# Antibody Fv variants against a TumE family protein

The target was a toxin-antitoxin system TumE family protein from Pseudomonadota.

Target sequence: MSNATKIFQRRIEFPEGCVLEGIVWLLPTQPVFGSQHLYKYRLYYGCEGRRDIGYDNERGKGDHRHYGERQEPYTFVTPEQLLEDFFTDVTALRTGGKS

Starting Fv, with VH and VL each numbered sequentially: VH: QVQLVQSGAEVKKPGASVKVSCKASGYTFTDYNINWMRQAPGQGLEWMGWINPDDGSTTYADKFQGRVTFTLDTSISTAYMELSRLRSDDTAVYYCARAFRSSYEKRGYLGIWGQGTLVTVSS VL: DVVMTQSPLSLPVTLGQPASISCRSSQSLTDLFGVSDLHWYLQKPGQSPQLLIYLALFRYSGVPDRFSGSGSGTDFTLKISRVEAEDVGVYYCMQTAELLYTFGQGTKLEIK

This is the structural model for those sequences.
Amino acid sequence: MSNATKIFQRRIEFPEGCVLEGIVWLLPTQPVFGSQHLYKYRLYYGCEGRRDIGYDNERGKGDHRHYGERQEPYTFVTPEQLLEDFFTDVTALRTGGKS
Amino acid sequence: QVQLVQSGAEVKKPGASVKVSCKASGYTFTDYNINWMRQAPGQGLEWMGWINPDDGSTTYADKFQGRVTFTLDTSISTAYMELSRLRSDDTAVYYCARAFRSSYEKRGYLGIWGQGTLVTVSS
Amino acid sequence: DVVMTQSPLSLPVTLGQPASISCRSSQSLTDLFGVSDLHWYLQKPGQSPQLLIYLALFRYSGVPDRFSGSGSGTDFTLKISRVEAEDVGVYYCMQTAELLYTFGQGTKLEIK
């Protein structure tokens, strides 16, 4: 078993009952299966238990992201870019894509 | 309907203490921190600190450390702020507000405010 | 302590015209997500402060869409697209990125 180091964690609860949550780990030696880098991540935005946006690389699917029920591959570059891409999606959804 | 109702105005002499109450309704009292602010006449808002009703832990702004105490009575969903050794420059409107946690307790924004309590300190 | 600096401190505006208020912090309020722990309040004459914008960008429930927030890092802006008479009061920014929480000095908006 590898000792993963948690390098980012934040949870935000919104007044209308939505949640934004993210965790990023740095793995010591081996990538998660399906990824070509040493990070493991799970980023989530949803309301009342419904996932509206997700980014993760768990269990054989590689780097991918979710928009509701739909999912697609995600091109990972850095943890910073990952977090920025995720929050850009969340902001667009919450503001209706304005400003 | 979520509401914070504060006790009435107080007039105090220098050296006295004042205890302001903040009664919460319409939500689970222990789920959200209660923050205290004050506003001197014609001045801006000043954060005094917060109390976590779940475990009773407190944080006080440095300016008030040693003079202010936050307490609770969870049986009646009420928070209290007591300020001791009052001075004339403690004359202000005192507010309680409920945090909406954006993450753990240090990053809460204040969505629900009490109506304010005027405390006048005069000789 | 994080110092919050607002400008202008006094803002006379003609009804129906736009208004813009700046808030600058002495250190970044933005985390690695890009979430900024910066909030905007309006205190109307004789009233308690009310939340307008939280996390720099999001309108609180019931706030008209003529209010918007923007910015990141140390520079933040509140905009009112068309000022109405009910918008009169003092606007405050507040940071919750670091204890101890701090407010800006306030911006008094008046109709001229």
């Amino acid at each position: 078993m590898s000792n993963a180091t948690k390098i980012f964690q934040r949870r935000i609860e919104f007044p209308e009952g939505c949640v934004l949550e993210g965790i990023v780990w740095l793995l010591p030696t081996q990538p998660v299966f399906g990824s070509q880098h040493l990070y493991k991540y799970r980023l989530y935005y949803g309301c009342e238990g419904r996932r509206d946006i997700g980014y993760d690389n768990e269990r054989g699917k590689g780097d991918h992201r979710h928009y509701g029920e739909r999912q697609e591959p995600y091109t990972f570059v850095t943890p910073e870019q990952l977090l920025e891409d995720f929050f850009t999606d969340v902001t667009a959804l919450r503001t209706g894509g304005k400003s | 309907q979520v509401q914070l109702v504060q006790s009435g105005a107080e007039v105090k002499k220098p050296g006295a203490s004042v205890k302001v109450s903040c009664k919460a309704s319409g939500y689970t009292f222990t789920d959200y921190n209660i923050n205290w602010m004050r506003q001197a006449p014609g001045q801006g808002l000043e954060w005094m600190g917060w109390i976590n009703p779940d475990d009773g832990s407190t944080t006080y702004a440095d300016k008030f450390q040693g003079r202010v105490t936050f307490t609770l009575d969870t049986s009646i969903s009420t928070a209290y702020m007591e300020l001791s050794r009052l001075r004339s420059d403690d004359t202000a409107v005192y507010y309680c507000a409920r945090a909406f946690r954006s993450s753990y307790e240090k990053r809460g924004y204040l969505g629900i405010w009490g109506q304010g309590t005027l405390v006048t300190v005069s000789s | 302590d994080v110092v919050m600096t607002q400008s202008p401190l006094s803002l006379p505006v003609t009804l129906g015209q736009p208004a813009s208020i700046s808030c600058r912090s002495s250190q970044s309020l933005t985390d690695l997500f890009g979430v900024s722990d910066l909030h905007w309040y309006l205190q109307k004459p004789g009233q308690s402060p009310q939340l307008l914008i939280y996390l720099a960008l999001f309108r609180y429930s019931g706030v008209p869409d003529r209010f918007s927030g923007s910015g990141s890092g140390t520079d933040f802006t509140l905009k009112i697209s068309r000022v109405e008479a009910e918008d009169v009061g003092v606007y405050y920014c507040m940071q919750t990125a670091e204890l101890l929480y701090t407010f800006g000095q306030g911006t008094k908006l008046e109709i001229k």

All structures and binding outcomes described here were predicted by computation, and none was measured.

Trial 1. VH F100P, VL Y54M and VL Y60R were made together in the starting design. All three original rings lay against target P15, and VL Y54, a framework residue, also touched target F14 and hydrogen-bonded to R94. The modelled interaction became much weaker, and the parent sequence was kept. The variant could not be placed reliably on the target. Stripping the aromatic surroundings from the target proline was a plausible cause, as was constraining CDR-H3 with a new proline, but the effects could not be separated.

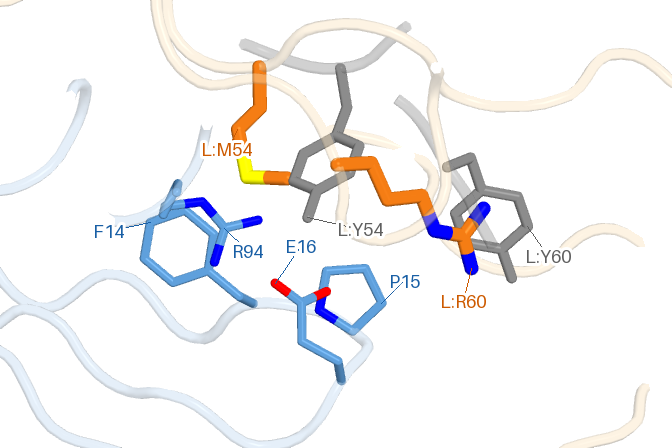
VL Y54M and VL Y60R beside target F14, P15, E16 and R94, with old side chains in gray, new ones in orange and target residues in blue. Throughout, dashed lines are the polar contacts of just the one model drawn; the text goes by what most predictions agree on, which may be fewer bonds.

Trial 2. VL L57Y enlarged a CDR-L2 leucine that rested on F87 in a target helix. This was predicted to impair binding, so the leucine stayed. No dependable binding mode emerged, leaving the cause uncertain, although the longer, more rigid tyrosine may have been hard to fit beside the helix.

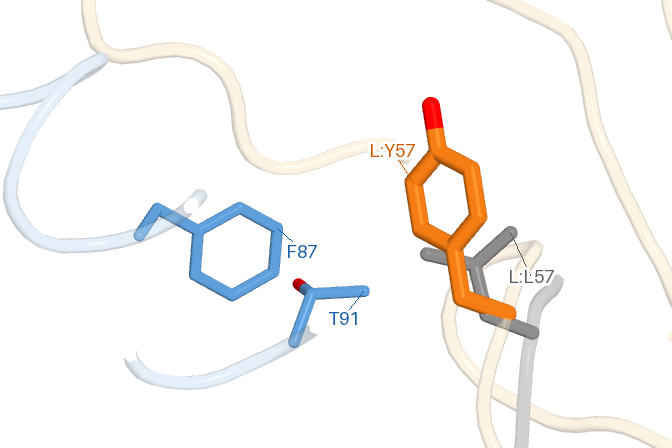
VL L57Y with target F87 and T91.

Trial 3. In CDR-L1, VL G34H added a side chain where glycine had only grazed target F87. Predicted binding was essentially unchanged, and the mutation was not carried forward. The histidine lay against target E84 and F87. There was evidently room for it, but the extra contact may only have offset the cost of burying a polar ring or giving up glycine's backbone freedom.

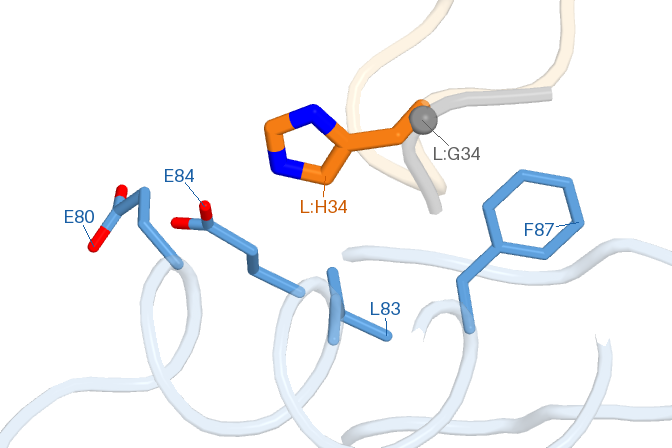
VL G34H alongside target E80, L83, E84 and F87.

Trial 4. VH Y109W was combined with VL L32I and VL D37W. In the parent sequence, the CDR-H3 tyrosine hydrogen-bonded to the backbone of target E13 and touched P15, while in CDR-L1 the leucine met target F8 and the aspartate formed a salt bridge with target R10. The combination was predicted to be severely damaging and was dropped. It gave no trustworthy complex to inspect. Either tryptophan could have disrupted a polar contact while adding bulk, but no single mutation could be blamed.

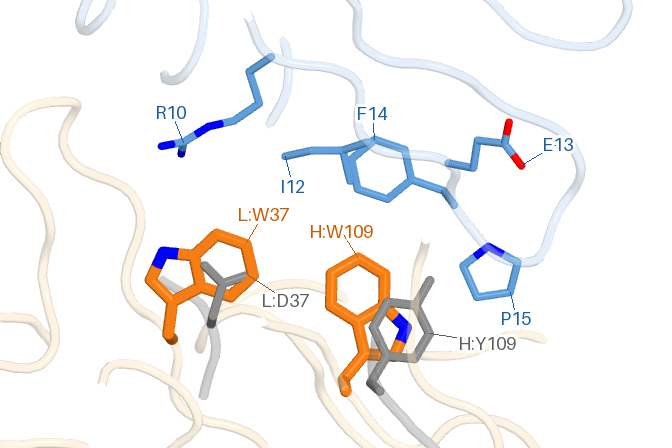
VH Y109W and VL D37W near target R10, I12, E13, F14 and P15.

Trial 5. VL L57V shortened the leucine that touched target F87. The change was predicted to be tolerated, without benefit, and the parent sequence stood. Valine made no persistent contact with the target, suggesting that the leucine's contact contributed little. Read with trial 2, this pointed to a position that could spare some bulk more easily than accept a large ring.

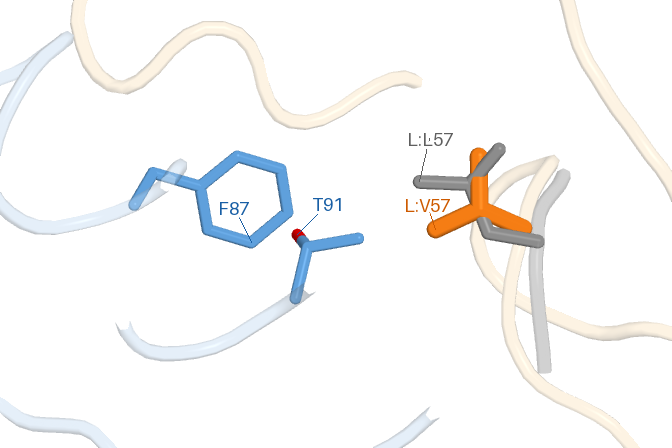
VL L57V with target F87 and T91.

Trial 6. VL D37T, made alone, replaced the aspartate paired with target R10 by a small neutral residue. The modelled interaction weakened sharply, and the aspartate was retained. Although the variant's position on the target was unresolved, the likeliest explanation was loss of the salt bridge. Threonine is close to aspartate in size, so the missing charge probably mattered more than crowding, and it could also have contributed in trial 4.

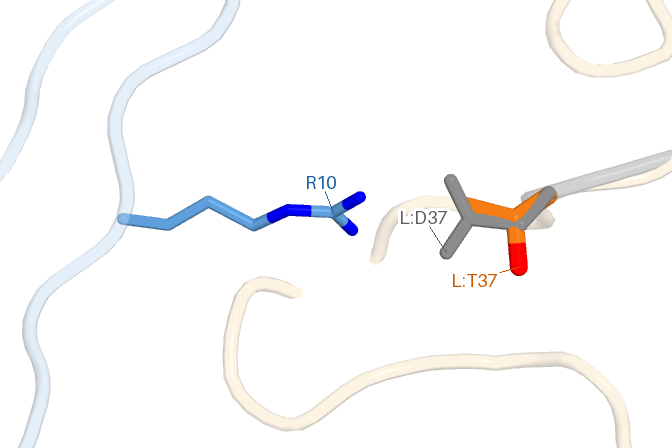
VL D37T, overlaid on the parent complex, beside target R10.

Trial 7. VH Y109R exchanged the tyrosine that bonded to the target E13 backbone and leaned on P15. The modelled interaction was about as strong as before, so tyrosine remained. Arginine preserved the hydrogen bond but gave up the proline contact. Its long side chain carries hydrogen-bond donors at the tip, which presumably let it stand in for the tyrosine hydroxyl.

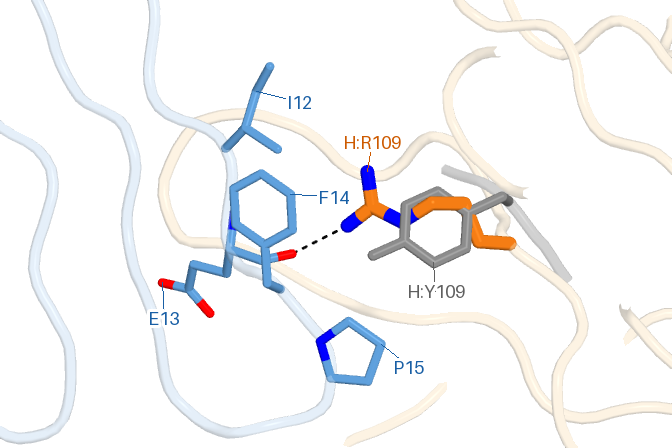
VH Y109R next to target I12, E13, F14 and P15.

Trial 8. VH F100Y added a hydroxyl to the CDR-H3 phenylalanine lying against target P15. This was predicted to improve binding greatly, and the variant became the parent sequence. The ring still met the same proline, and the differences appeared around it. VH Y32 now touched target E13, VH R101 and VH S102 gained backbone hydrogen bonds to target E13 and R10 respectively, and VH R107 no longer held its positive charge near target R10. The hydroxyl had no evident target partner, so it may have acted indirectly, by settling CDR-H3 along the target strand.

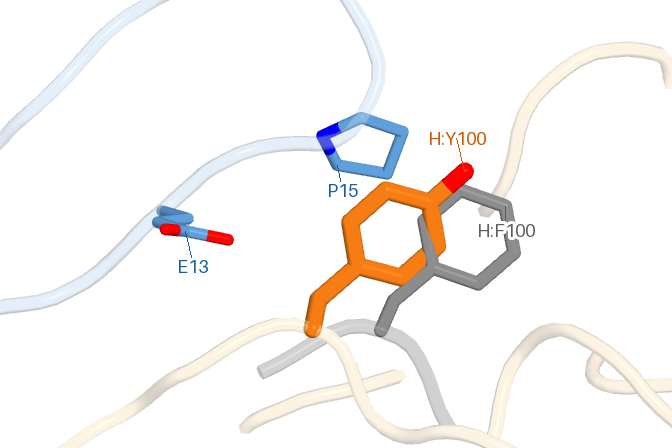
VH F100Y with target E13 and P15.

Trial 9. VH Y32N, VH R101N and VL F33S came next, as a set. Both VH residues had touched and hydrogen-bonded to target E13, with the arginine also close to the like charge of target R11. VL F33 had covered a broad, mostly hydrophobic target patch comprising F8, R10, L20, L43, L83, F86 and F87. The set was predicted to be advantageous, and all three mutations were carried forward. VH N32 only brushed target E13, VH N101 bonded to that residue's backbone, and VL S33 reached just target F8 and L83. Elsewhere, VH S102 and S103 lost their hydrogen bonds to the target strand, while VH R107 bonded to the target Q9 backbone and returned beside R10. Relief of repulsion at target R11 might have outweighed the lost packing, but the contacts did not clearly explain the gain.

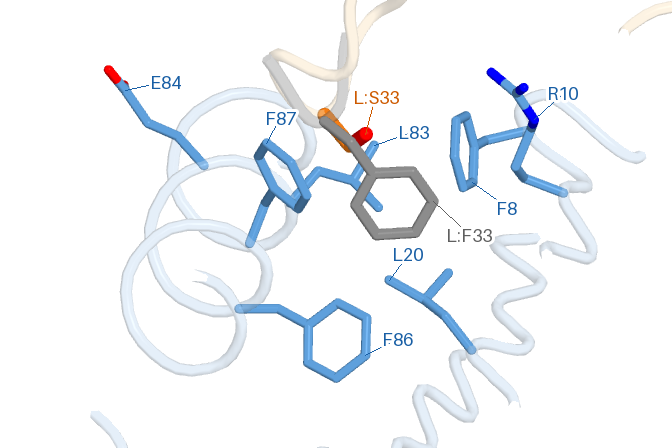
VL F33S among target F8, R10, L20, L83, E84, F86 and F87.

Trial 10. VH Y109L put an aliphatic side chain in place of the tyrosine, which still engaged the target E13 backbone and P15. A large loss of binding was predicted, and the mutation was discarded. Leucine kept the proline contact but could not supply the hydrogen bond. Neighboring contacts also shifted, and a new salt bridge from VH E105 to target R10 did not compensate. Since arginine had kept the bond and been tolerated in the earlier parent sequence, hydrogen bonding seemed more important here than packing.

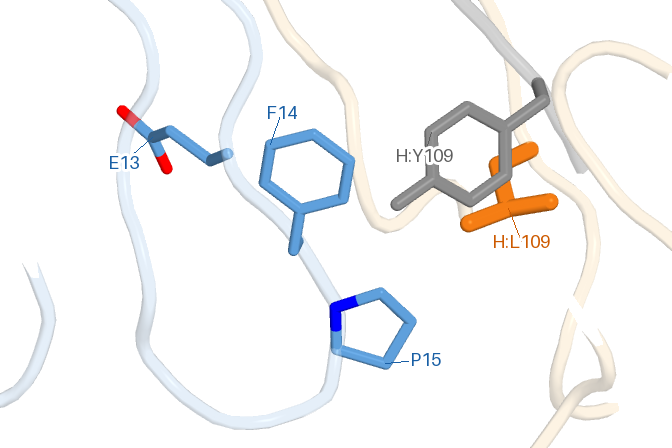
VH Y109L beside target E13, F14 and P15.

Trial 11. VH S102G removed the side chain of a CDR-H3 serine whose backbone bonded to target E13. The effect on predicted binding was neutral, leaving the parent sequence in place. Glycine made only glancing contact with that glutamate, and VH R107 lost its bond to the target Q9 backbone. Neither hydrogen bond therefore appeared essential.

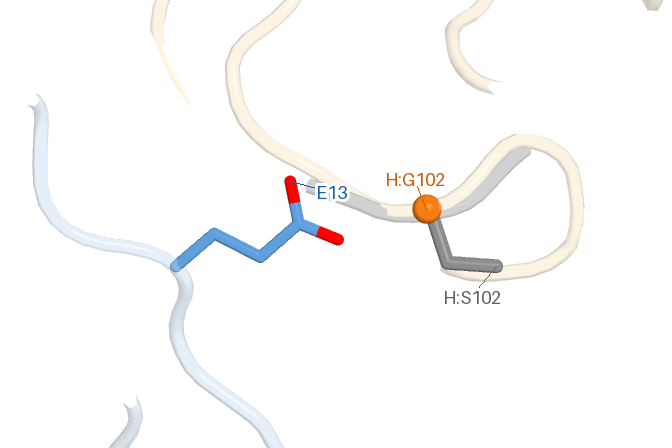
VH S102G near target E13.

Trial 12. VH R107G, VL D31A and VL S61G trimmed three side chains at once. The arginine had bonded to the target Q9 backbone and lain against R10, the aspartate had touched target F8 and formed a salt bridge with R10, and the serine had skimmed target P15. Together they were predicted to impair binding severely and were not kept. Neither glycine held a lasting target contact, the alanine scarcely reached target R10, and VL L32 and S33 lost contact with target F8 and L83 respectively. Poorer enclosure of target R10, including the loss of an acidic partner, was a reasonable explanation, though no mutation was isolated.

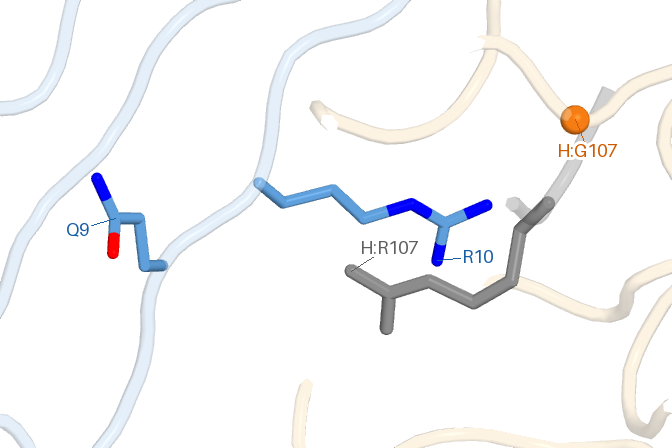
VH R107G with target Q9 and R10.

Trial 13. VL D31L, VL S33D and VL V35A all fell within CDR-L1. The original aspartate paired with target R10 and touched F8, the serine met target F8 and L83, and the valine sat against target I12 and F87. The modelled interaction got weaker, and the parent sequence was retained. VL L31 lay against target R10, while VL D33 took over the salt bridge and kept the serine's contacts. VL A35 reached target F87 but no longer I12, and VH R107 lost its packing and hydrogen bond on the target strand. Placing a carboxylate beside a hydrophobic patch and thinning the packing could each have contributed.

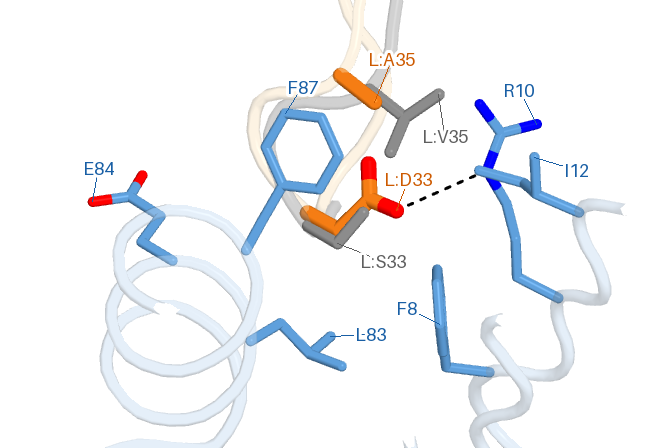
VL S33D and VL V35A with target F8, R10, I12, L83, E84 and F87.

Trial 14. VH Y100M accompanied VL L32I and VL V35I. The tyrosine had rested on target P15, the leucine on target F8 and L83, and the valine on target I12 and F87. The trio was predicted to be tolerated but offered no gain and was not adopted. Both isoleucines preserved the earlier contacts, and VL I35 also reached target R10. VH M100 made only slight contact with target E13 and P15, and VH Y109 slipped off the proline. Either methionine was adequate in this background or the VL mutations masked its cost.

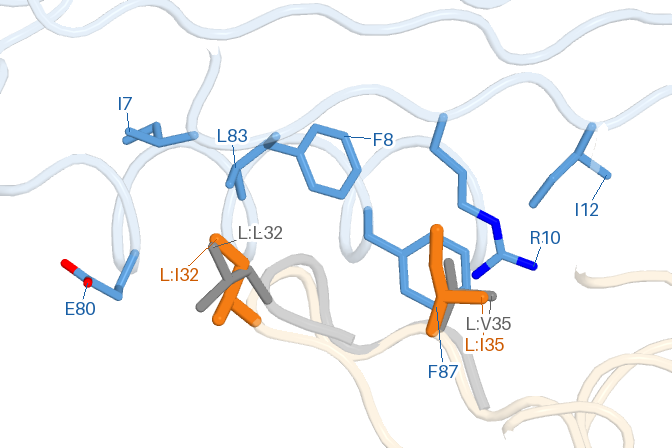
VL L32I and VL V35I near target I7, F8, R10, I12, E80, L83 and F87.

Trial 15. VL S33M lengthened the serine that touched target F8 and L83. The modelled interaction got stronger, and the mutation was kept. Methionine held both contacts and extended to target R10, L20, F86 and F87, recovering most of the surface once covered by phenylalanine. Its flexible, nonpolar side chain probably suited this patch between the strands and helix. That suggested the gain in trial 9 had come despite the serine, although methionine and phenylalanine were never compared in the same background.

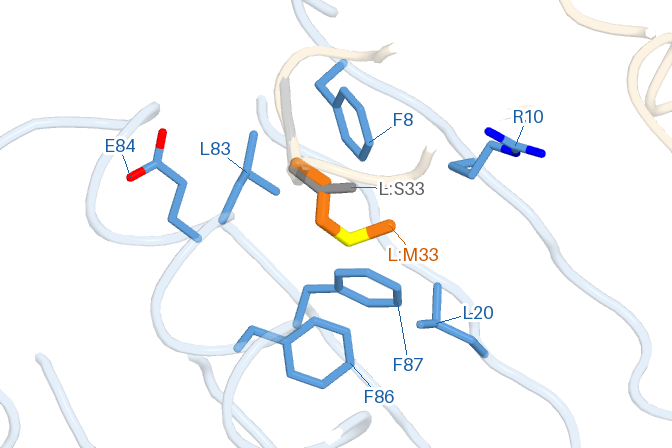
VL S33M among target F8, R10, L20, L83, E84, F86 and F87.

The best design overall was the variant from trial 15, which differed from the start by VH Y32N, VH F100Y, VH R101N and VL F33M. It was predicted to bind much more strongly than the starting Fv, and its interface was modelled with confidence.

Final sequence: VH: QVQLVQSGAEVKKPGASVKVSCKASGYTFTDNNINWMRQAPGQGLEWMGWINPDDGSTTYADKFQGRVTFTLDTSISTAYMELSRLRSDDTAVYYCARAYNSSYEKRGYLGIWGQGTLVTVSS VL: DVVMTQSPLSLPVTLGQPASISCRSSQSLTDLMGVSDLHWYLQKPGQSPQLLIYLALFRYSGVPDRFSGSGSGTDFTLKISRVEAEDVGVYYCMQTAELLYTFGQGTKLEIK

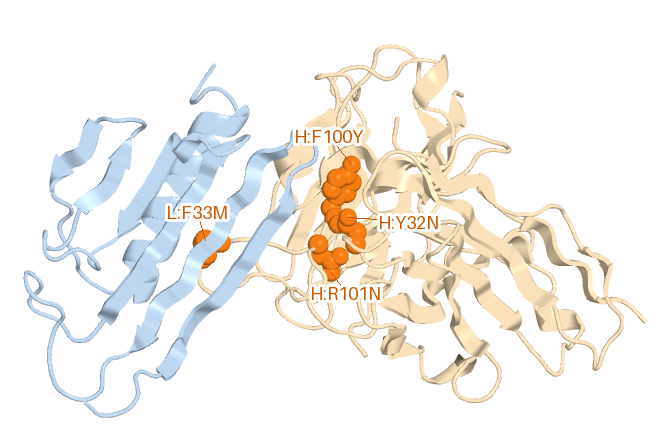
The whole final complex, with the target in pale blue, the binder in pale orange and side chains that differ from the start as orange spheres.

Taken together, the predictions favored a binder that combined specific polar contacts along the target strand with nonpolar cover on either side. Target R10 was best served by acidic partners at VL 37 and, less certainly, VL 31. The target E13 backbone called for a long hydrogen-bonding side chain at VH 109, either tyrosine or arginine. Around target P15, the best design placed tyrosines at VH 100, VL 54 and VL 60, with the clearest evidence at VH 100. The hydrophobic surface formed by target F8, I12, L20, L83, F86 and F87 suited methionine at VL 33, flanked by branched aliphatic residues at VL 32 and VL 35. VL L55 and VL F58 added further packing but were never varied.

The predictions argued against threonine in place of the charge at VL 37, leucine at VH 109 and tyrosine at VL 57. On evidence from combined mutations only, they also disfavored stripping the rings from around target P15, trimming the side chains around target R10, and moving the CDR-L1 acid onto the hydrophobic patch while shrinking VL 35.